The target is an Lrp/AsnC family transcriptional regulator from Candidatus Bathyarchaeota archaeon.

Target sequence: MAGEIAAIINIFVETEWMEKVTEAVASLPEIVDVYEVTGEFDLVAVARANDISEFRRLIKDKVMKIKGIKSTVTSIILYTHKKDGKLIIE

Starting minibinder sequence: SAEKERLANEAFRRLVDFIRELRRGGKEVVFRIRFEPGDDPDKLIVIVEVEVGGDVSEEEERRLLRLLREFARALELLMEDDTEVIVRFRRRQ

Co-folded model of the target and the binder:
Amino acid sequence: MAGEIAAIINIFVETEWMEKVTEAVASLPEIVDVYEVTGEFDLVAVARANDISEFRRLIKDKVMKIKGIKSTVTSIILYTHKKDGKLIIE
Amino acid sequence: SAEKERLANEAFRRLVDFIRELRRGGKEVVFRIRFEPGDDPDKLIVIVEVEVGGDVSEEEERRLLRLLREFARALELLMEDDTEVIVRFRRRQ
């Protein structure tokens, strides 16, 4: 079951808050994957929502309320070409 | 309200559809939405960013800007007093 919006949320986290932020983000039902990553961001989450208004509420009312998050940067998934090792045919 | 949500969803769809069209045509377009806390900790700053490459024509740029501003305005109308929406547009060399 896919929402109308799929997005990748890159999350900057205060160093001492990493464990608590990871747990809180992973607990959100709209979040389908959470990865702790190397690079410019600390966490990468994959989210699904029915539309932009639901996505805004997820970010504004849930994700950004988690203490320890500095900021987020969202990329909208335009197409899923392969998922869980399987090609997606349009 | 349901009307404001509908307008924002439609503006978002039109913007993303055009970005998808440009990307399918091989054009360089980057779209990001940043979320930052405001100076007031109860406030949220939403920054809607688009960058285009030199292969995007002036006409394509004007249409993209119009769609971006329509989305940002629709999002702003949804916002309560606790959210600020900022538009950023940049052309790469």

All structures and outcomes here come from computational prediction, not measurement.

## Mutant 1: positions 9 and 12

With tyrosine in place of Asn9 and tryptophan in place of Phe12, both in the binder's first helix, predicted affinity is lower than for the starting design. Asn9 hydrogen-bonds to target Asp51 and the backbone of Ile52 and Ser53, whereas tyrosine only rests against target Gly3. Tryptophan keeps Phe12's contact with target Ile76 but trades Ile5 and Ile52 for Leu78. The binder shifts, and its Glu5 loses a salt bridge to target Arg57. The larger rings may fit poorly, though their effects cannot be separated.

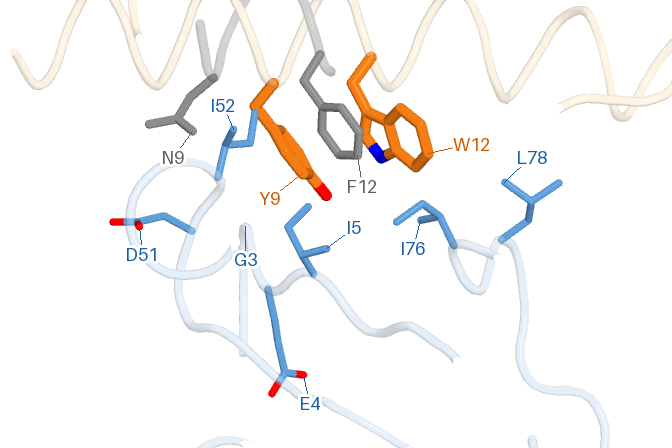
Tyrosine and tryptophan (orange) in place of binder Asn9 and Phe12 (gray), with target residues including Gly3, Asp51, Ile52 and Ile76 in blue. These views use one predicted model apiece and draw its polar contacts as dashes; a bond that most other predictions lack is treated as absent in the text.

## Mutant 2: positions 9 and 31

Leucine in place of Asn9, with tyrosine in place of Phe31 on the binder's first strand, is predicted to weaken binding greatly. No reliable binding arrangement emerges, so the new contacts are unknown. Leucine cannot make asparagine's side-chain hydrogen bonds, and tyrosine adds a hydroxyl to a ring that lay against nonpolar target Ile76; either could be responsible.

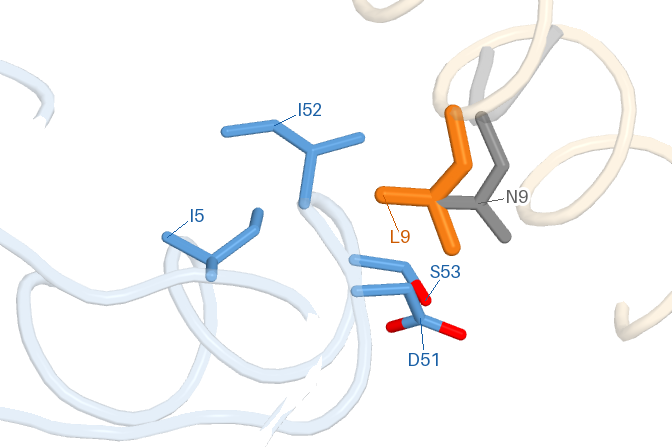
Leucine in place of binder Asn9, overlaid on the earlier pose near target Asp51, Ile52 and Ser53.

## Mutant 3: positions 36 and 75

Glutamine in place of Glu36 on the binder's first strand and isoleucine in place of Leu75 in its second helix lower predicted affinity. Residue 36 grazes target Met64 and Ser71 before and after. Residue 75 exchanges a marginal contact with target Arg56 for a closer one with Ile52. These contacts do not explain the decline.

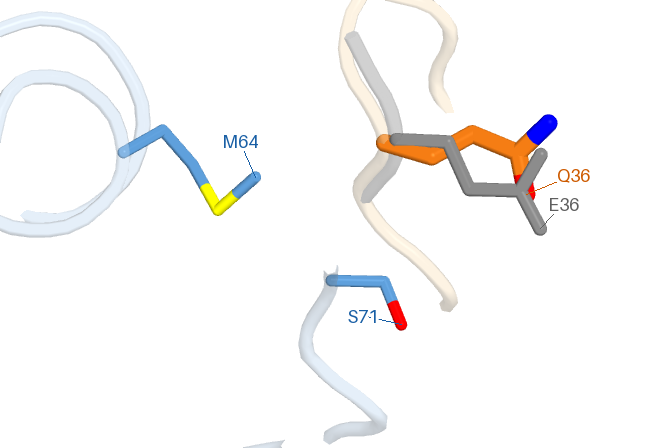
Glutamine in place of binder Glu36, beside target Met64 and Ser71.

## Mutant 4: position 78

Glutamine in place of Leu78, in the binder's second helix, is predicted to weaken binding. Leucine only brushes target Ser53 and Arg56, while glutamine hydrogen-bonds to both. Elsewhere, however, binder Arg24 loses its hydrogen bond and packing with target Tyr79. The new bonds may not repay that loss, or the cost of drawing an amide out of water.

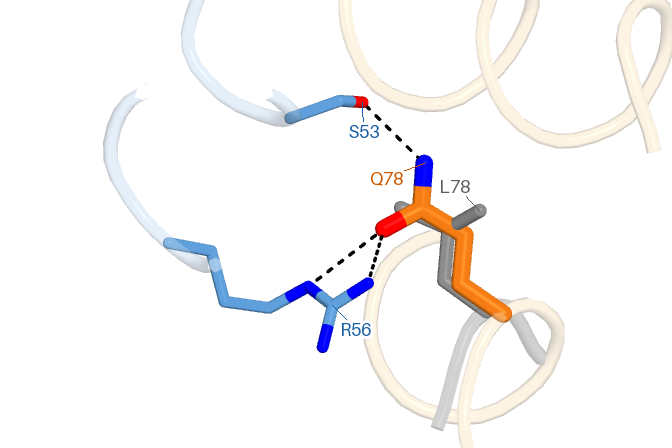
Glutamine in place of binder Leu78, with target Ser53 and Arg56.

## Mutant 5: positions 33 and 34

With valine in place of Ile33 and serine in place of Arg34 on the binder's first strand, predicted affinity is far lower. In the current lead, Ile33 shares a backbone hydrogen bond with target Thr74, and Arg34 lies against target Val73. The mutant cannot be placed with confidence. Shorter side chains may give this strand pairing too little support, but neither edit is tested alone.

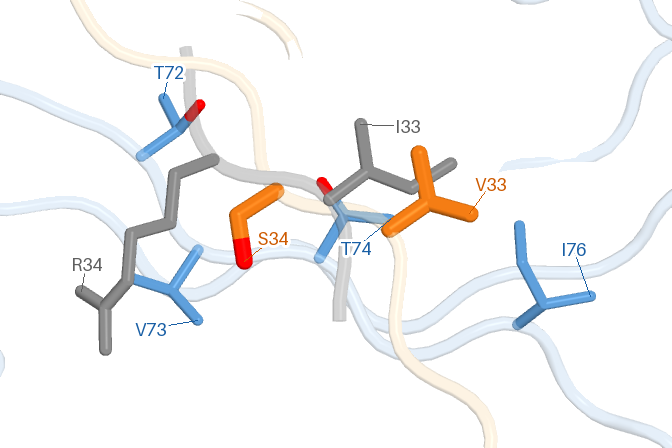
Valine and serine in place of binder Ile33 and Arg34, near target Thr72, Val73 and Thr74.

## Mutant 6: position 33

Histidine in place of binder Ile33 sharply lowers predicted affinity. The modelled complex is again too uncertain to assign contacts. Histidine could in principle make the same backbone bond to target Thr74, so the side chain appears to matter: a polar ring may suit this site less than isoleucine, which is hydrophobic and favors strands.

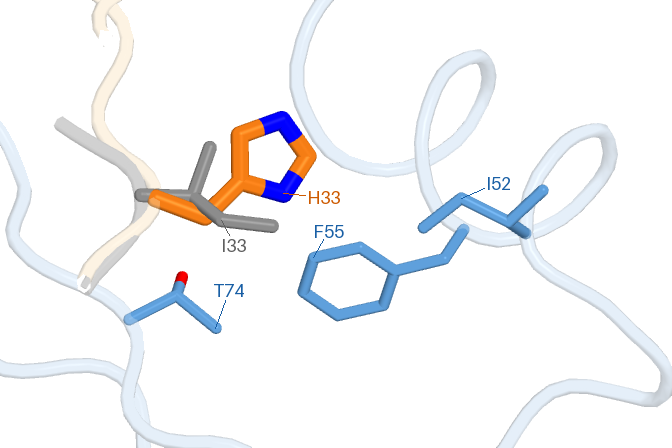
Histidine in place of binder Ile33, overlaid on the earlier pose with target Ile52, Phe55 and Thr74.

## Mutant 7: position 32

Glutamate in place of Arg32, on the binder's first strand, is predicted to strengthen binding, and this mutant becomes the current lead. Both side chains lie against target Val73, so the contacts offer no explanation. The charge reversal may improve the electrostatics around the paired strands, although no new salt bridge to the target appears.

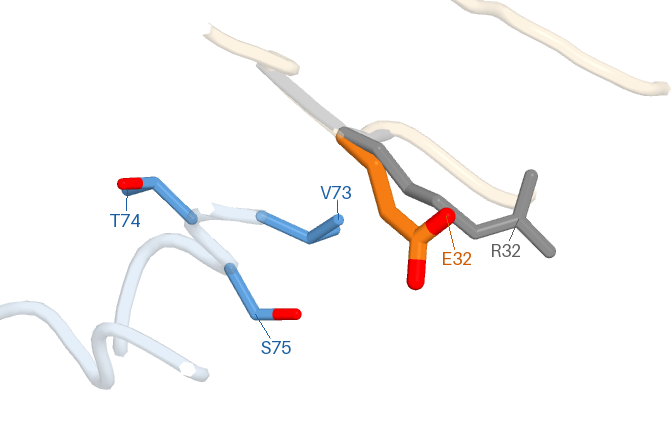
Glutamate in place of binder Arg32, alongside target Val73, Thr74 and Ser75.

## Mutant 8: positions 35 and 78

Methionine in place of binder Phe35 and arginine in place of binder Leu78 give lower predicted affinity than the current lead. On the first strand, methionine retains the backbone bond to target Thr72 and contact with Ile59 and Met64, but not Phe55. Arginine replaces a contact with target Ser53 by a positive charge near Arg56 and Arg57, making repulsion a plausible contributor. Binder Arg20 also loses its hydrogen bond to the backbone of target Leu78.

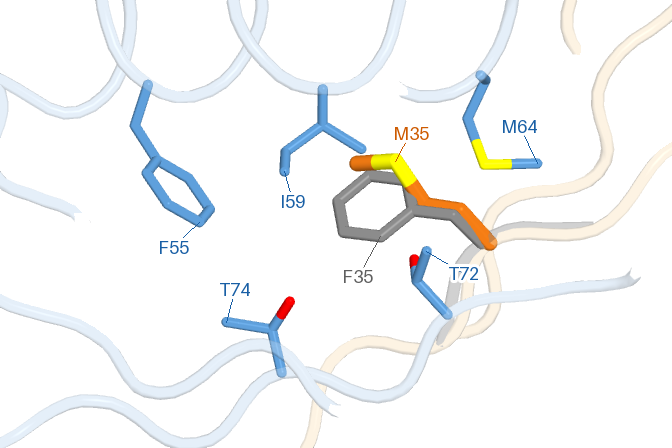
Methionine in place of binder Phe35, among target Phe55, Ile59, Met64 and Thr72.

## Mutant 9: position 79

With phenylalanine in place of Met79 in the binder's second helix, predicted affinity is lower. Methionine lies along target Arg56 and Lys60, whereas the ring reaches only Arg56. Binder Asp82 gains packing against target Lys60, but binder Asn9 loses its hydrogen bond to target Asp51. A flexible chain may follow the two long basic side chains better than a rigid ring.

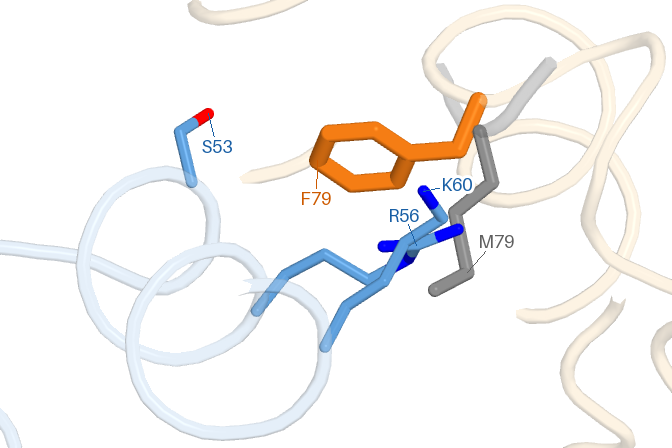
Phenylalanine in place of binder Met79, with target Ser53, Arg56 and Lys60.

## Mutant 10: positions 37 and 82

Glutamate in place of Pro37 on the binder's first strand and tyrosine in place of Asp82 in a binder loop are predicted to weaken binding. Proline sits against target Met64, while glutamate only skims Met64 and Lys70. Tyrosine gives up the salt bridge to target Lys60 and finds no lasting partner. Either loss could matter, despite added contact between binder Arg20 and target Leu78.

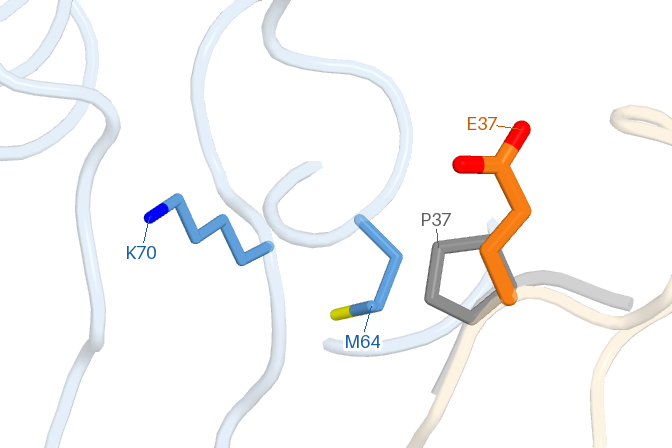
Glutamate in place of binder Pro37, near target Met64 and Lys70.

## Mutant 11: positions 13 and 36

Asparagine in place of Arg13 in the binder's first helix, together with arginine in place of Glu36, raises predicted affinity, and both edits join the current lead. Arg13 has no persistent target contact, and asparagine just reaches target Gly3. Residue 36 stays at the fringe of target Met64 and Ser71, now also of Lys70. Elsewhere, binder Arg20 settles against target Leu78, and binder Leu78 against target Arg56. The benefit may be indirect and cannot be assigned to either edit.

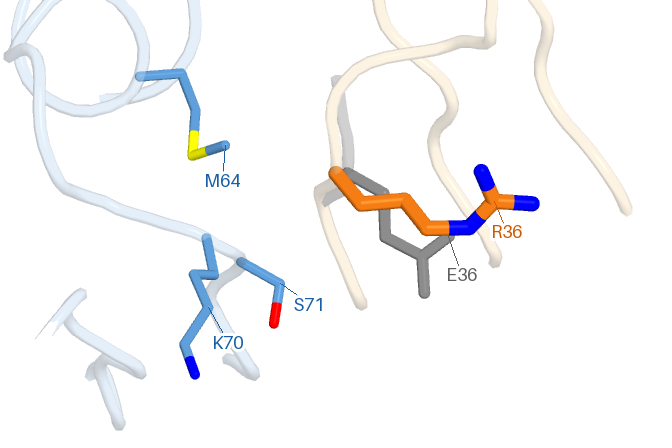
Arginine in place of binder Glu36, beside target Met64, Lys70 and Ser71.

## Mutant 12: position 75

Methionine in place of binder Leu75 leaves predicted affinity essentially unchanged and is not retained. It makes fuller contact with target Arg56 than leucine does, but binder Arg20 loses its packing against target Leu78. The two changes may offset each other.

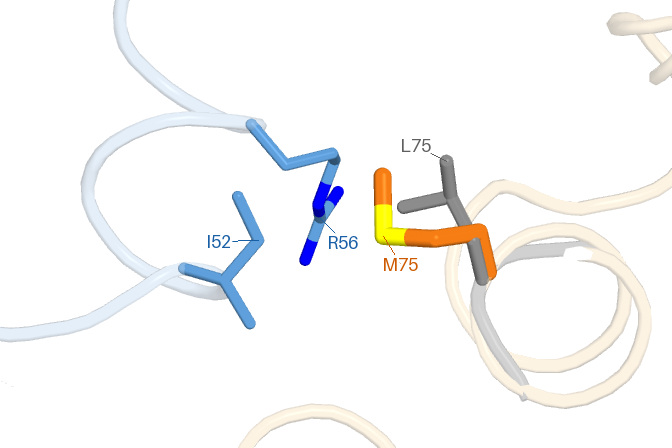
Methionine in place of binder Leu75, with target Ile52 and Arg56.

## Mutant 13: positions 5 and 20

With glutamine in place of Glu5 and tryptophan in place of Arg20, both in the binder's first helix, predicted affinity is lower. Neutral glutamine still touches target Ser53 but loses the salt bridge to Arg57. Tryptophan lies against target Leu78 and Tyr79 without arginine's hydrogen bond to the Leu78 backbone, and binder Arg24 disengages from target Tyr79. Packing alone seems not to replace these polar links.

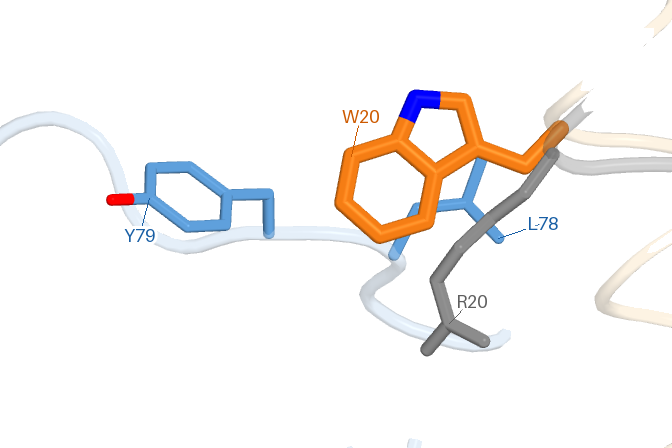
Tryptophan in place of binder Arg20, next to target Leu78 and Tyr79.

## Mutant 14: positions 35 and 77

Valine in place of both Phe35 and Leu77 of the binder is predicted to strengthen binding, and this mutant becomes the current lead. Val35 preserves contact with target Ile59 and Met64 and the backbone bond to Thr72. Residue 77, in the second helix, has no stable target contact in either form. Binder Pro37 gains packing with target Met64, while binder Arg20 loses packing with target Leu78. Valine's preference for strands may help at position 35, but an effect of position 77 within the binder is also possible.

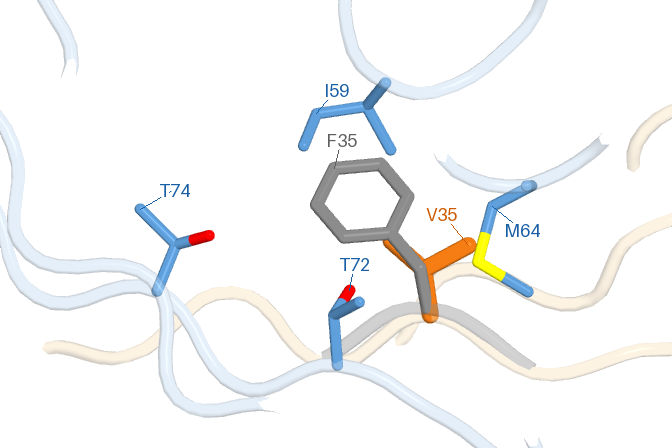
Valine in place of binder Phe35, among target Ile59, Met64, Thr72 and Thr74.

## Mutant 15: positions 20 and 71

Methionine in place of binder Arg20 and asparagine in place of Phe71, in the binder's second helix, lower predicted affinity. Methionine contacts target Leu78 and Tyr79 but cannot donate arginine's hydrogen bond. Asparagine gives up the ring's hydrophobic contact with target Ile52. Binder Asn9 also trades its bond to the target Ile52 backbone for one to Ser53, and binder Leu78 leaves that serine. Either edit may contribute.

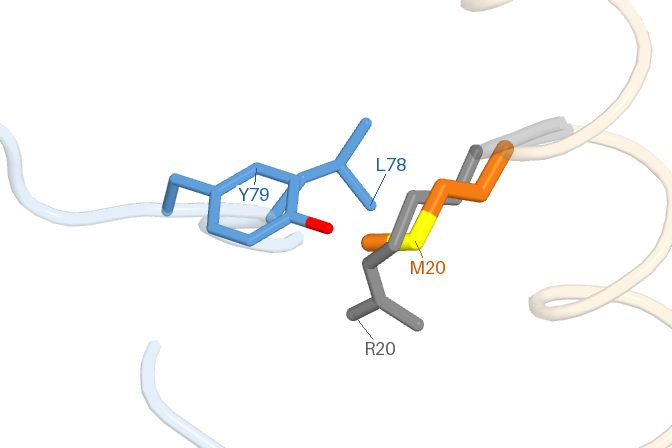
Methionine in place of binder Arg20, with target Leu78 and Tyr79.

## Mutant 16: position 9

With serine in place of binder Asn9, predicted affinity is about the same, and the current lead stands. Serine loses asparagine's hydrogen bonds and only grazes target Asp51 and Ile52, while binder Glu5 gains a hydrogen bond to target Ser53 that may compensate. Asn9's bonds thus appear dispensable here, so the earlier tyrosine and leucine results may reflect bulk or the accompanying edits.

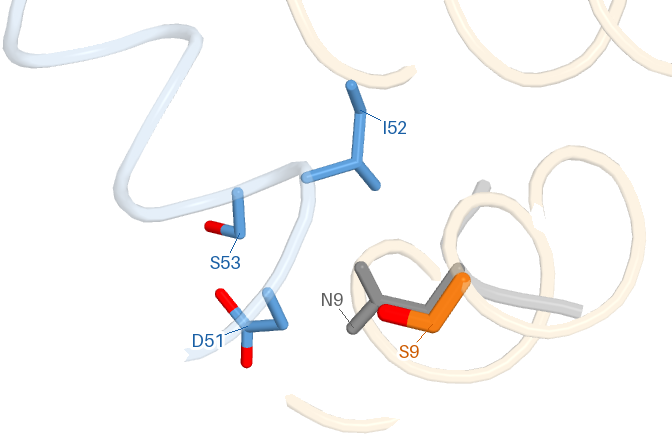
Serine in place of binder Asn9, near target Asp51, Ile52 and Ser53.

## Final design

The best design is mutant 14, with far higher predicted affinity than the start. It carries asparagine in place of Arg13, glutamate in place of Arg32, arginine in place of Glu36, and valine in place of both Phe35 and Leu77.

Final sequence: SAEKERLANEAFNRLVDFIRELRRGGKEVVFEIRVRPGDDPDKLIVIVEVEVGGDVSEEEERRLLRLLREFARALEVLMEDDTEVIVRFRRRQ

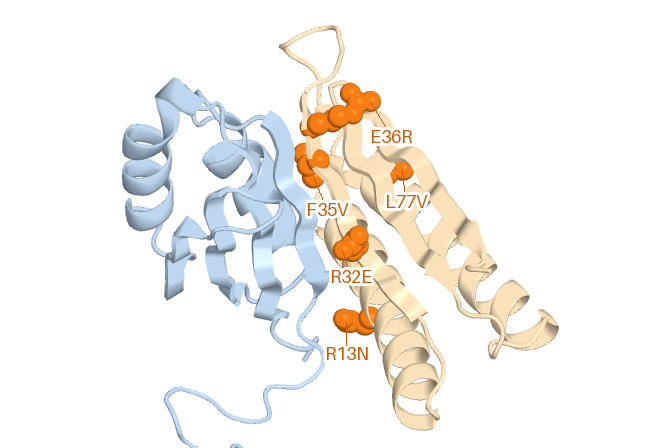
The final complex, with the target pale blue, the binder pale orange and side chains that differ from the start as orange spheres.

## What the target wants from a binder

The predictions favor a binder strand that pairs with target Thr72 and Thr74 through the backbone of positions 35 and 33. Isoleucine suits 33, valine suffices at 35 against target Ile59 and Met64, and glutamate is preferred to arginine at 32, which joins Arg34 against target Val73. Binder Phe12, Phe31 and Phe71 cover the hydrophobic surface formed by target Ile5, Ile52 and Ile76, while flexible Met79 lies along target Arg56 and Lys60.

Around this core, the favored designs keep acidic residues at binder positions 5 and 82 for target Arg57 and Lys60, and arginines at 20 and 24 to hydrogen-bond with the target's Leu78 backbone and Tyr79. A small polar residue serves at position 9.

The predictions disfavor histidine at binder position 33, glutamine at 78 and phenylalanine at 79. Less certainly, because the edits are paired, they also argue against larger side chains at 9 and 12, shortening 33 and 34, removing the salt bridges, and placing positive charge beside target Arg56 and Arg57.